Scientist: The target is cytidine deaminase from Peptoniphilaceae, with this sequence: MEIKDLIKLAIEAKKHSYSPYSKFKVGASVEMEDGSVYNGCNIENSAYSPTNCAERTAIFKAVSEGKRKIKKIAIVSDGENVFPCGVCRQVIREFEDDTKIIIANSVDDYKIYSFEEMLPHSFHLI

The starting minibinder is: HSSRERRIMRRIVRRIEELLRNNGSDPFELDVLLEQLADRLLARLRRRGRDTYDLIKRKYKIKYAIRQMKYEDAERMLREVAREYRV

Predicted starting complex, target first:
Amino acid sequence: MEIKDLIKLAIEAKKHSYSPYSKFKVGASVEMEDGSVYNGCNIENSAYSPTNCAERTAIFKAVSEGKRKIKKIAIVSDGENVFPCGVCRQVIREFEDDTKIIIANSVDDYKIYSFEEMLPHSFHLI
Amino acid sequence: HSSRERRIMRRIVRRIEELLRNNGSDPFELDVLLEQLADRLLARLRRRGRDTYDLIKRKYKIKYAIRQMKYEDAERMLREVAREYRV
């Protein structure tokens, strides 16, 4: 799937966000190595700790169907340049295999990162 | 017990501040500590019959500030929470 098409799916997924506490919507679309695609949105919780990021929602759908290796993941939100949280970085790491991480503001405004660029000791945006 | 909990929370806050000042250098630890702090404060509020809605909103705002790499904003919001909730 083309990167822009994956971003479009993430934008559609974002519309289903359950974010009554933050009002901050996040969408994600993951393409697995076999070409299958799974979508997710953030799902907030009043107890906080049961919260699920859009990234985990999409990845866990894929893994629950027996998929294991992430080819690409697109993340889009109500904000700009929204990166995976630390927990979601760990989840991506578990299934990472030369994965492209797309941080998208729109279908025409995005950047592509390797997972290594997301590691704490190698990650420098400032 | 009550003073022990405050000491634990203050230690968590100081470690979070350290990570934020170092540009979020350990994202996993940062997330875990923020969750631990929130869980402890929510438990305290619930035991005292106090509303939890404001704290939950502020925790999510700190989360999304961090996800946008706005570490100074996140630190300012964390300090405000710590002050207002007597950490």
């Amino acid at each position: 799937m083309e990167i822009k098409d994956l971003i479009k799916l993430a934008i559609e997924a974002k519309k289903h966000s359950y974010s009554p506490y933050s009002k901050f919507k996040v969408g994600a679309s993951v393409e697995m190595e076999d070409g299958s695609v799974y979508n997710g949105c953030n799902i907030e919780n009043s107890a906080y700790s049961p919260t699920n990021c859009a990234e985990r929602t999409a990845i866990f759908k894929a893994v629950s169907e027996g998929k294991r290796k992430i080819k690409k993941i697109a993340i889009v939100s109500d904000g700009e340049n929204v990166f995976p949280c630390g927990v979601c970085r760990q989840v991506i790491r578990e299934f990472e295999d030369d994965t492209k991480i797309i941080i998208a503001n729109s279908v025409d405004d995005y950047k592509i990162y390797s997972f290594e660029e997301m590691l704490p000791h190698s990650f420098h945006l400032i | 017990h009550s003073s022990r909990e405050r000491r634990i929370m203050r230690r968590i806050v100081r470690r979070i501040e350290e990570l934020l000042r170092n540009n979020g250098s350990d994202p996993f630890e940062l997330d875990v500590l923020l969750e631990q702090l929130a869980d402890r404060l929510l438990a305290r509020l619930r035991r005292r019959g106090r509303d939890t809605y404001d704290l939950i909103k502020r925790k999510y705002k700190i989360k999304y500030a961090i996800r946008q790499m706005k570490y100074e904003d996140a630190e300012r919001m964390l300090r405000e929470v710590a002050r207002e909730y007597r950490v």

All structures and binding changes here come from computational predictions, not measurements.

How does binding shift, if at all, with glutamate in place of the binder's Pro27 and phenylalanine in place of Lys63?

Colleague: Predicted binding hardly shifts, so the starting design remains the parent sequence. Like the proline, Glu27 rests against the target's Arg89, but it gives up Pro120. Phe63 packs on the target's Cys53 and Cys85, which the lysine only grazes.

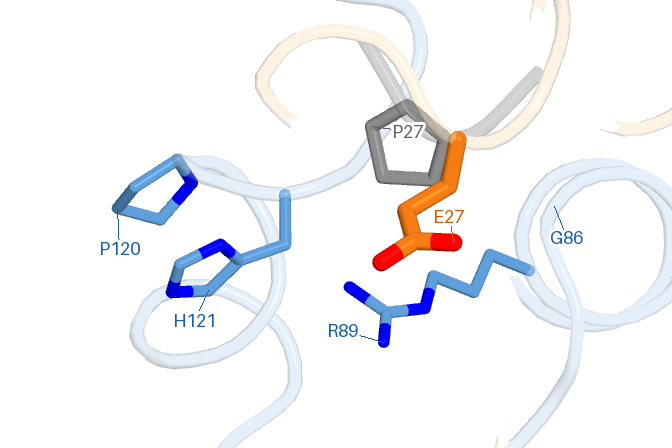
Glutamate in place of Pro27 near the target's Arg89 and Pro120, with the old side chain gray, the new one orange and target residues blue. Each close-up shows one of several predicted models, with close polar atoms joined by dashes; the text goes by what most predictions agree on, which may be fewer bonds.

Scientist: Does histidine in place of Arg67 improve binding, or is it a liability?

Colleague: It's a predicted liability. Arg67, on the binder's third helix, forms a salt bridge with the target's Glu55. Histidine keeps a backbone hydrogen bond to the target's Phe83 but loses that bridge and the packing on Val82, probably because it is shorter and mostly uncharged.

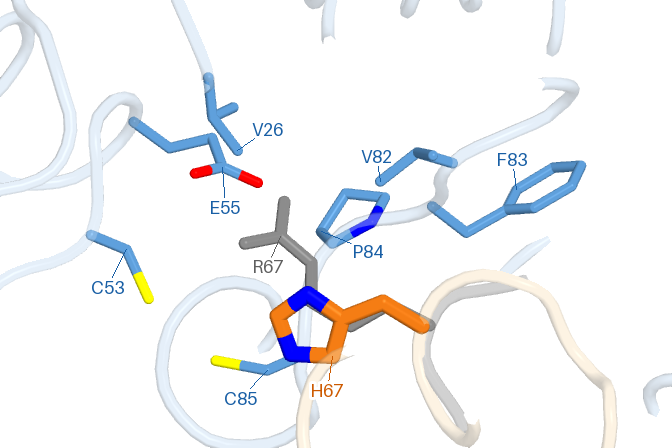
Histidine in place of Arg67, with the target's Glu55, Val82 and Phe83.

Scientist: Is affinity gained or lost with methionine in place of Leu42 and serine in place of Tyr60?

Colleague: It's lost, in the model. The binder's Tyr60 nestles among the target's Tyr21, Ser22, Glu44, Tyr48 and Thr51, while the little serine reaches only Ser22. Binder position 42 makes glancing contact either way, so the missing ring is the likelier cause.

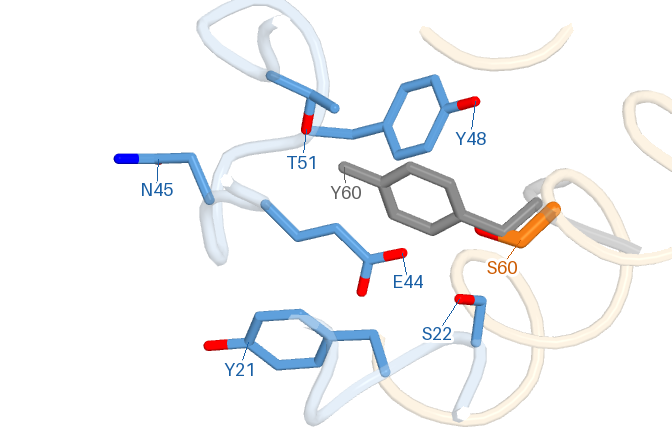
Serine in place of Tyr60, with the target's Tyr21, Ser22 and Tyr48.

Scientist: How does binding shift with glycine in place of Pro27, proline in place of Asp31, valine in place of Ala38 and leucine in place of Met69?

Colleague: The prediction shifts sharply downward. Asp31, on the binder's second helix, hydrogen-bonds to the backbone of the target's Gly86 and Val87. Proline cannot do that and may distort the helix. Gly27 also lets go of the target's Arg89 and Pro120, and Val38 makes no lasting contact, though Leu69 still meets the target's Phe83. The blame may be shared.

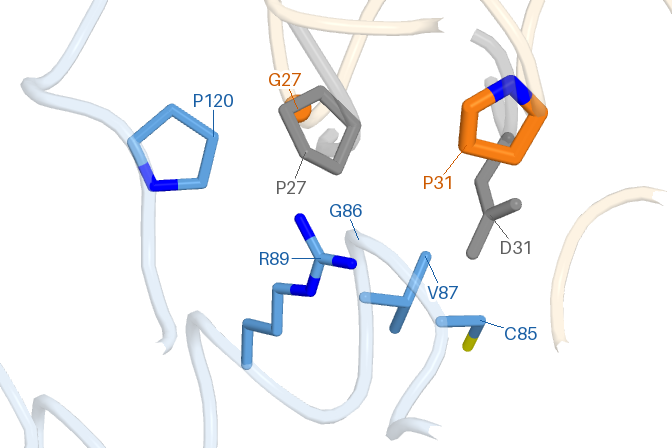
Proline in place of Asp31 and glycine in place of Pro27, with the target's Gly86, Val87 and Arg89.

Scientist: Do aspartate in place of Pro27 and tyrosine in place of Phe28 help or hurt?

Colleague: Neither; they're predicted to be about neutral, and the parent sequence stands. Asp27 gains a salt bridge to the target's Arg89 but leaves Pro120, perhaps an even trade. Tyr28 keeps an aromatic ring against the target's Val87 and Gln90.

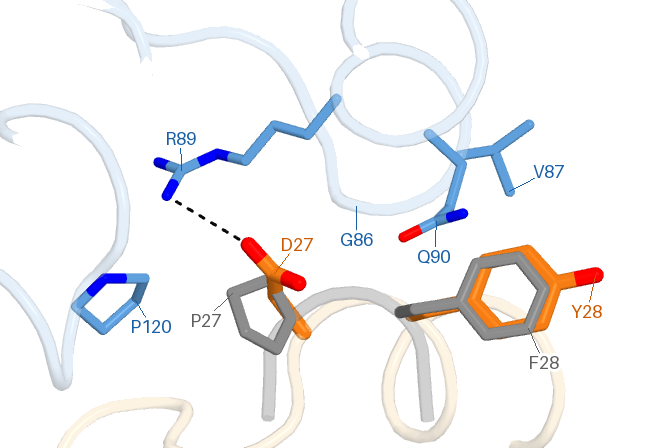
Aspartate in place of Pro27 and tyrosine in place of Phe28, with the target's Val87, Arg89 and Gln90.

Scientist: Do valine in place of Lys63 and phenylalanine in place of Tyr64 gain or lose affinity?

Colleague: They lose a great deal of predicted affinity. Without the hydroxyl, Phe64 cannot hydrogen-bond to the target's Asn42, and its ring moves from Ser22 toward Val26. Val63 loses even the lysine's faint contacts, and the binder's Asp31 slips off the target's Cys85. Either swap could be responsible.

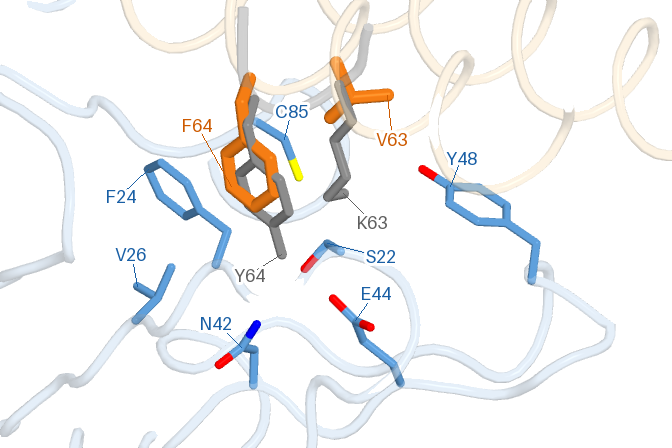
Valine in place of Lys63 and phenylalanine in place of Tyr64, with the target's Phe24, Val26 and Asn42.

Scientist: Which way does binding move with valine in place of Phe28 and proline in place of Lys63?

Colleague: It's expected to move downward. Val28 touches the target's Gly86 but seems too short for Val87 and Gln90, where the ring lies. Pro63 only skims the target's Tyr48 and may strain the binder's third helix.

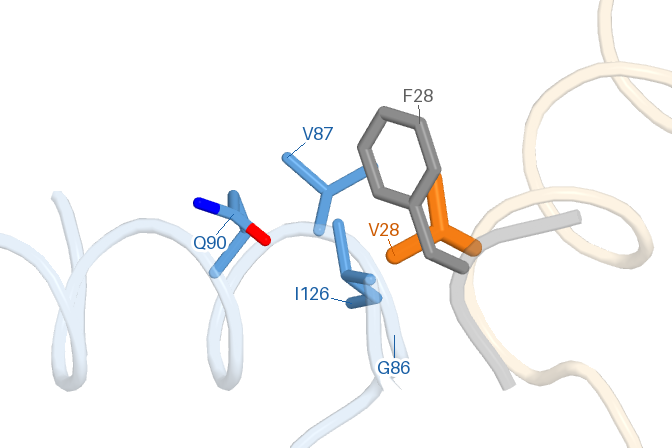
Valine in place of Phe28, with the target's Gly86, Val87 and Gln90.

Scientist: Are proline in place of Asp31 and tyrosine in place of Gln68 an improvement or a liability?

Colleague: A severe liability in the prediction, which no longer places the binder reliably. In the parent sequence, Gln68 packs on the target's Val82 and Asp31 grips the target's backbone. Both variants with Pro31 fare very poorly, which casts suspicion on it, although neither tests it alone.

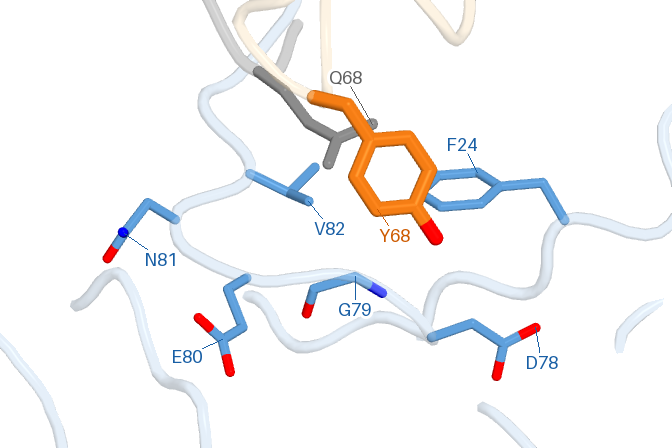
Tyrosine in place of Gln68, with the target's Phe24, Glu80 and Val82.

Scientist: Does leucine in place of Ile56 gain or lose affinity?

Colleague: Neither gain nor loss is predicted, so it isn't kept. Leucine retains the packing on the target's Tyr21 and Ser46 and adds Tyr48. The binder's Tyr60 meanwhile loses its hydrogen bond to the target's Thr51, which may offset that.

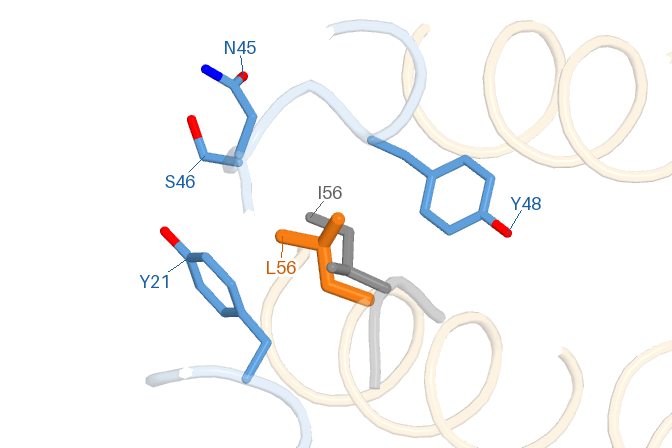
Leucine in place of Ile56, with the target's Tyr21, Ser46 and Tyr48.

Scientist: How does binding shift with methionine in place of Glu35, histidine in place of Tyr53, leucine in place of Ile56 and phenylalanine in place of Tyr60?

Colleague: Predicted binding shifts upward, and this becomes the parent sequence. Where glutamate meets only the target's Ser49, Met35 also covers Tyr48, as does Leu56. Phe60 keeps the tyrosine's packing without its hydrogen bonds to the target's Asn45 and Thr51, while His53 eases away from Tyr21. The binder's Tyr64 and Gln68 gain hydrogen bonds to the target's Glu44 and Glu80 backbone, respectively. Greasier surroundings may suit the target's Tyr48, but no single swap can take the credit.

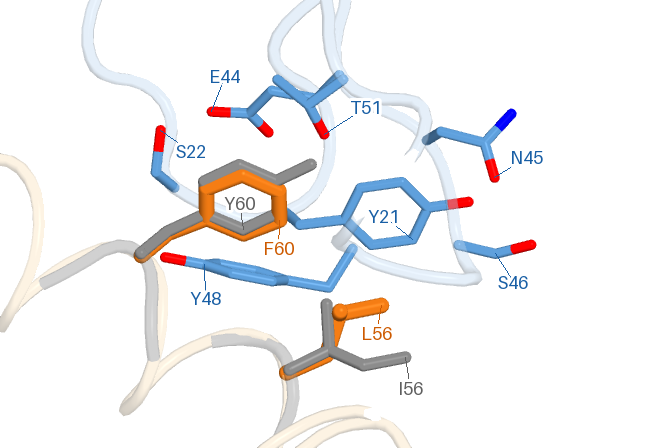
Phenylalanine in place of Tyr60 and leucine in place of Ile56, with the target's Tyr21, Tyr48 and Thr51.

Scientist: Do methionine in place of Phe28, lysine in place of Ala38, alanine in place of Lys63 and valine in place of Tyr71 help or hurt?

Colleague: They hurt modelled binding badly. Met28 still packs on the target's Val87 and Gln90, Lys38 adds a hydrogen bond to the backbone of Ala47, and binder position 71 stays clear of the target. However, the binder's Met35 loses the target's Tyr48 and Ser49, and Asp31 loses Cys85. The long Lys38 may crowd its neighbours, or shrinking Lys63 may loosen the fit.

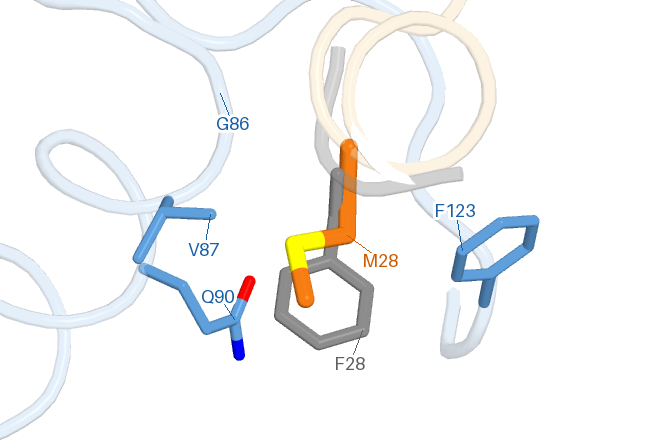
Methionine in place of Phe28, with the target's Val87 and Gln90.

Scientist: Is affinity gained or lost with asparagine in place of Phe28, arginine in place of Asp39, leucine in place of Phe60 and leucine in place of Arg67?

Colleague: A great deal is lost in the prediction, and the binding arrangement becomes uncertain. These swaps remove the binder's rings at 28 and 60, the aspartate that hydrogen-bonds to the target's Ser49, and the charge paired with Glu55. Their separate costs can't be told apart.

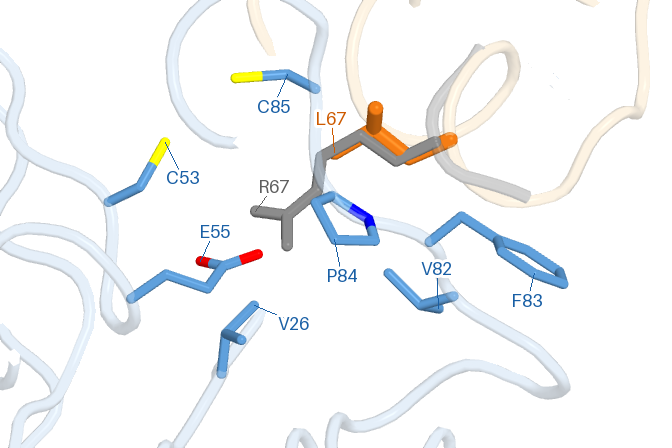
Leucine in place of Arg67, with the target's Glu55, Val82 and Cys85.

Scientist: How does binding shift with isoleucine in place of Glu17 and proline in place of Lys61?

Colleague: It shifts upward in the model, and both swaps join the parent sequence. Neither position has a lasting target contact before or after. Elsewhere, the binder's Phe28, Lys57 and Gln68 pick up the target's Gly86, Tyr21 and Phe24, respectively, while Lys59 loosens from Tyr48. The helices may settle differently, but the contacts don't really explain the gain.

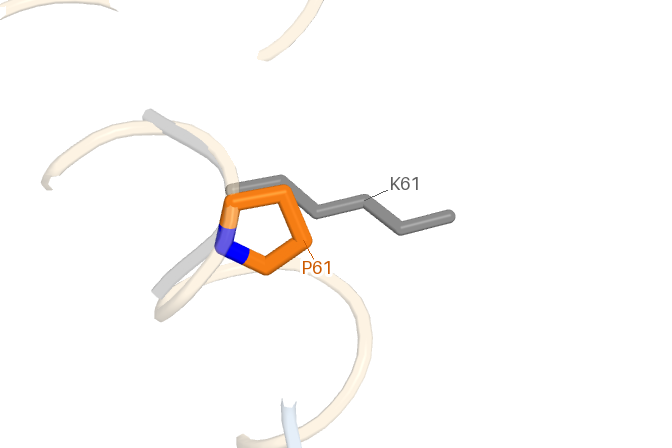
Proline in place of Lys61, with no target residue close enough to be drawn.

Scientist: Are alanine in place of Leu34, phenylalanine in place of Leu42, methionine in place of Arg46 and arginine in place of Lys59 an improvement or a liability?

Colleague: They're a large predicted liability. Arg59 hydrogen-bonds to the target's Tyr48, and Phe42 moves onto that ring from Ala47. But Ala34 and Met46 lose their predecessors' light contacts, and the binder's Met35 comes off the target's Tyr48 and Ser49. The bulkier newcomers may disturb the fit around that loop.

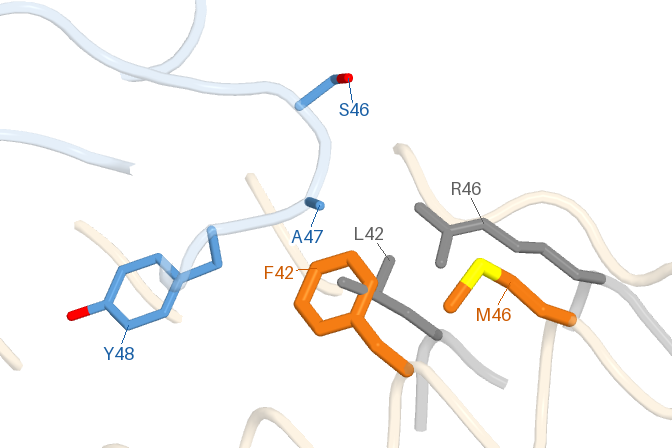
Phenylalanine in place of Leu42 and methionine in place of Arg46, with the target's Ser46, Ala47 and Tyr48.

Scientist: Do isoleucine in place of Pro27 and alanine in place of Met35 gain or lose affinity?

Colleague: They lose predicted affinity. Ile27 keeps the target's Arg89 and trades Pro120 for Gly86, while Ala35 holds Tyr48 but cannot reach Ser49. Since earlier variants tolerate losing the Pro120 contact, shortening the binder's Met35 is the more plausible cause.

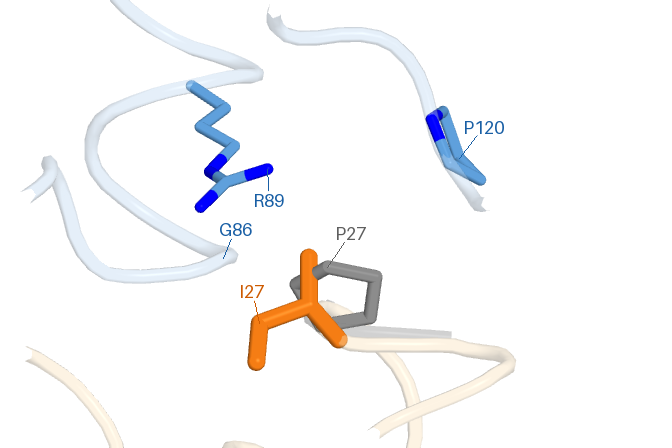
Isoleucine in place of Pro27, with the target's Gly86, Arg89 and Pro120.

Scientist: How does binding shift with leucine in place of Lys59?

Colleague: Predicted binding shifts upward, and the swap is kept. The lysine only brushes the target's Tyr48, whereas leucine packs against it, and the binder's Leu34 now does too. A compact, nonpolar side chain probably suits that aromatic ring better than a flexible, charged one.

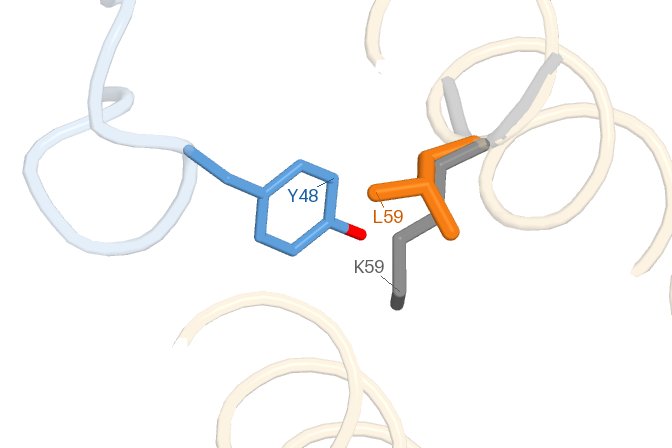
Leucine in place of Lys59, with the target's Tyr48.

Scientist: Which design comes out best overall?

Colleague: The one carrying Ile17, Met35, His53, Leu56, Leu59, Phe60 and Pro61. It is predicted to bind far better than the start, with a confidently modelled interface. Its sequence is: HSSRERRIMRRIVRRIIELLRNNGSDPFELDVLLMQLADRLLARLRRRGRDTHDLLKRLFPIKYAIRQMKYEDAERMLREVAREYRV

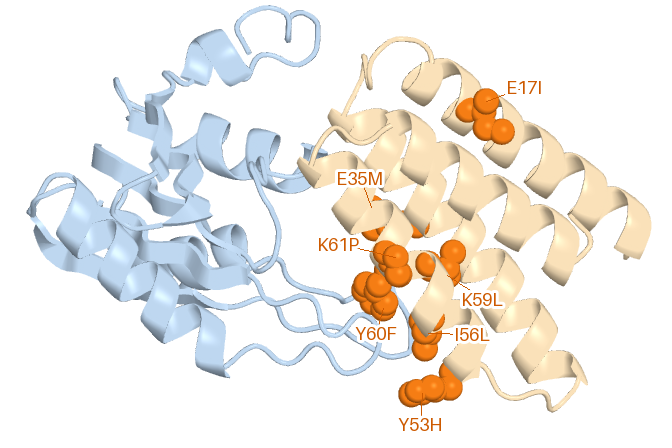
The whole final complex, with the target pale blue, the binder pale orange and side chains that differ from the start as orange spheres.

Scientist: So what does this target want from a binder?

Colleague: The predictions favor nonpolar side chains around the target's Tyr48, supplied by the binder's Leu34, Met35, Ala38, Leu56 and Leu59. They also favor aromatic rings at binder position 60, between the target's Tyr21 and Tyr48, and at 28, against Val87 and Gln90. Neither ring seems to need a hydroxyl.

The favored polar anchors are the binder's Arg67 for the target's Glu55, Asp31 for the backbone of Gly86 and Val87, and Tyr64 for Asn42 and Glu44. Of these, only Arg67 is tested alone. Binder position 27 appears to tolerate acidic side chains.

The predictions argue against proline at binder position 31, small side chains at 28, 35, 60 or 63, and possibly extra bulk at 38 or 42, although that evidence comes from combined swaps. An added hydrogen bond or salt bridge is no guarantee of better predicted binding, especially when nearby packing is lost.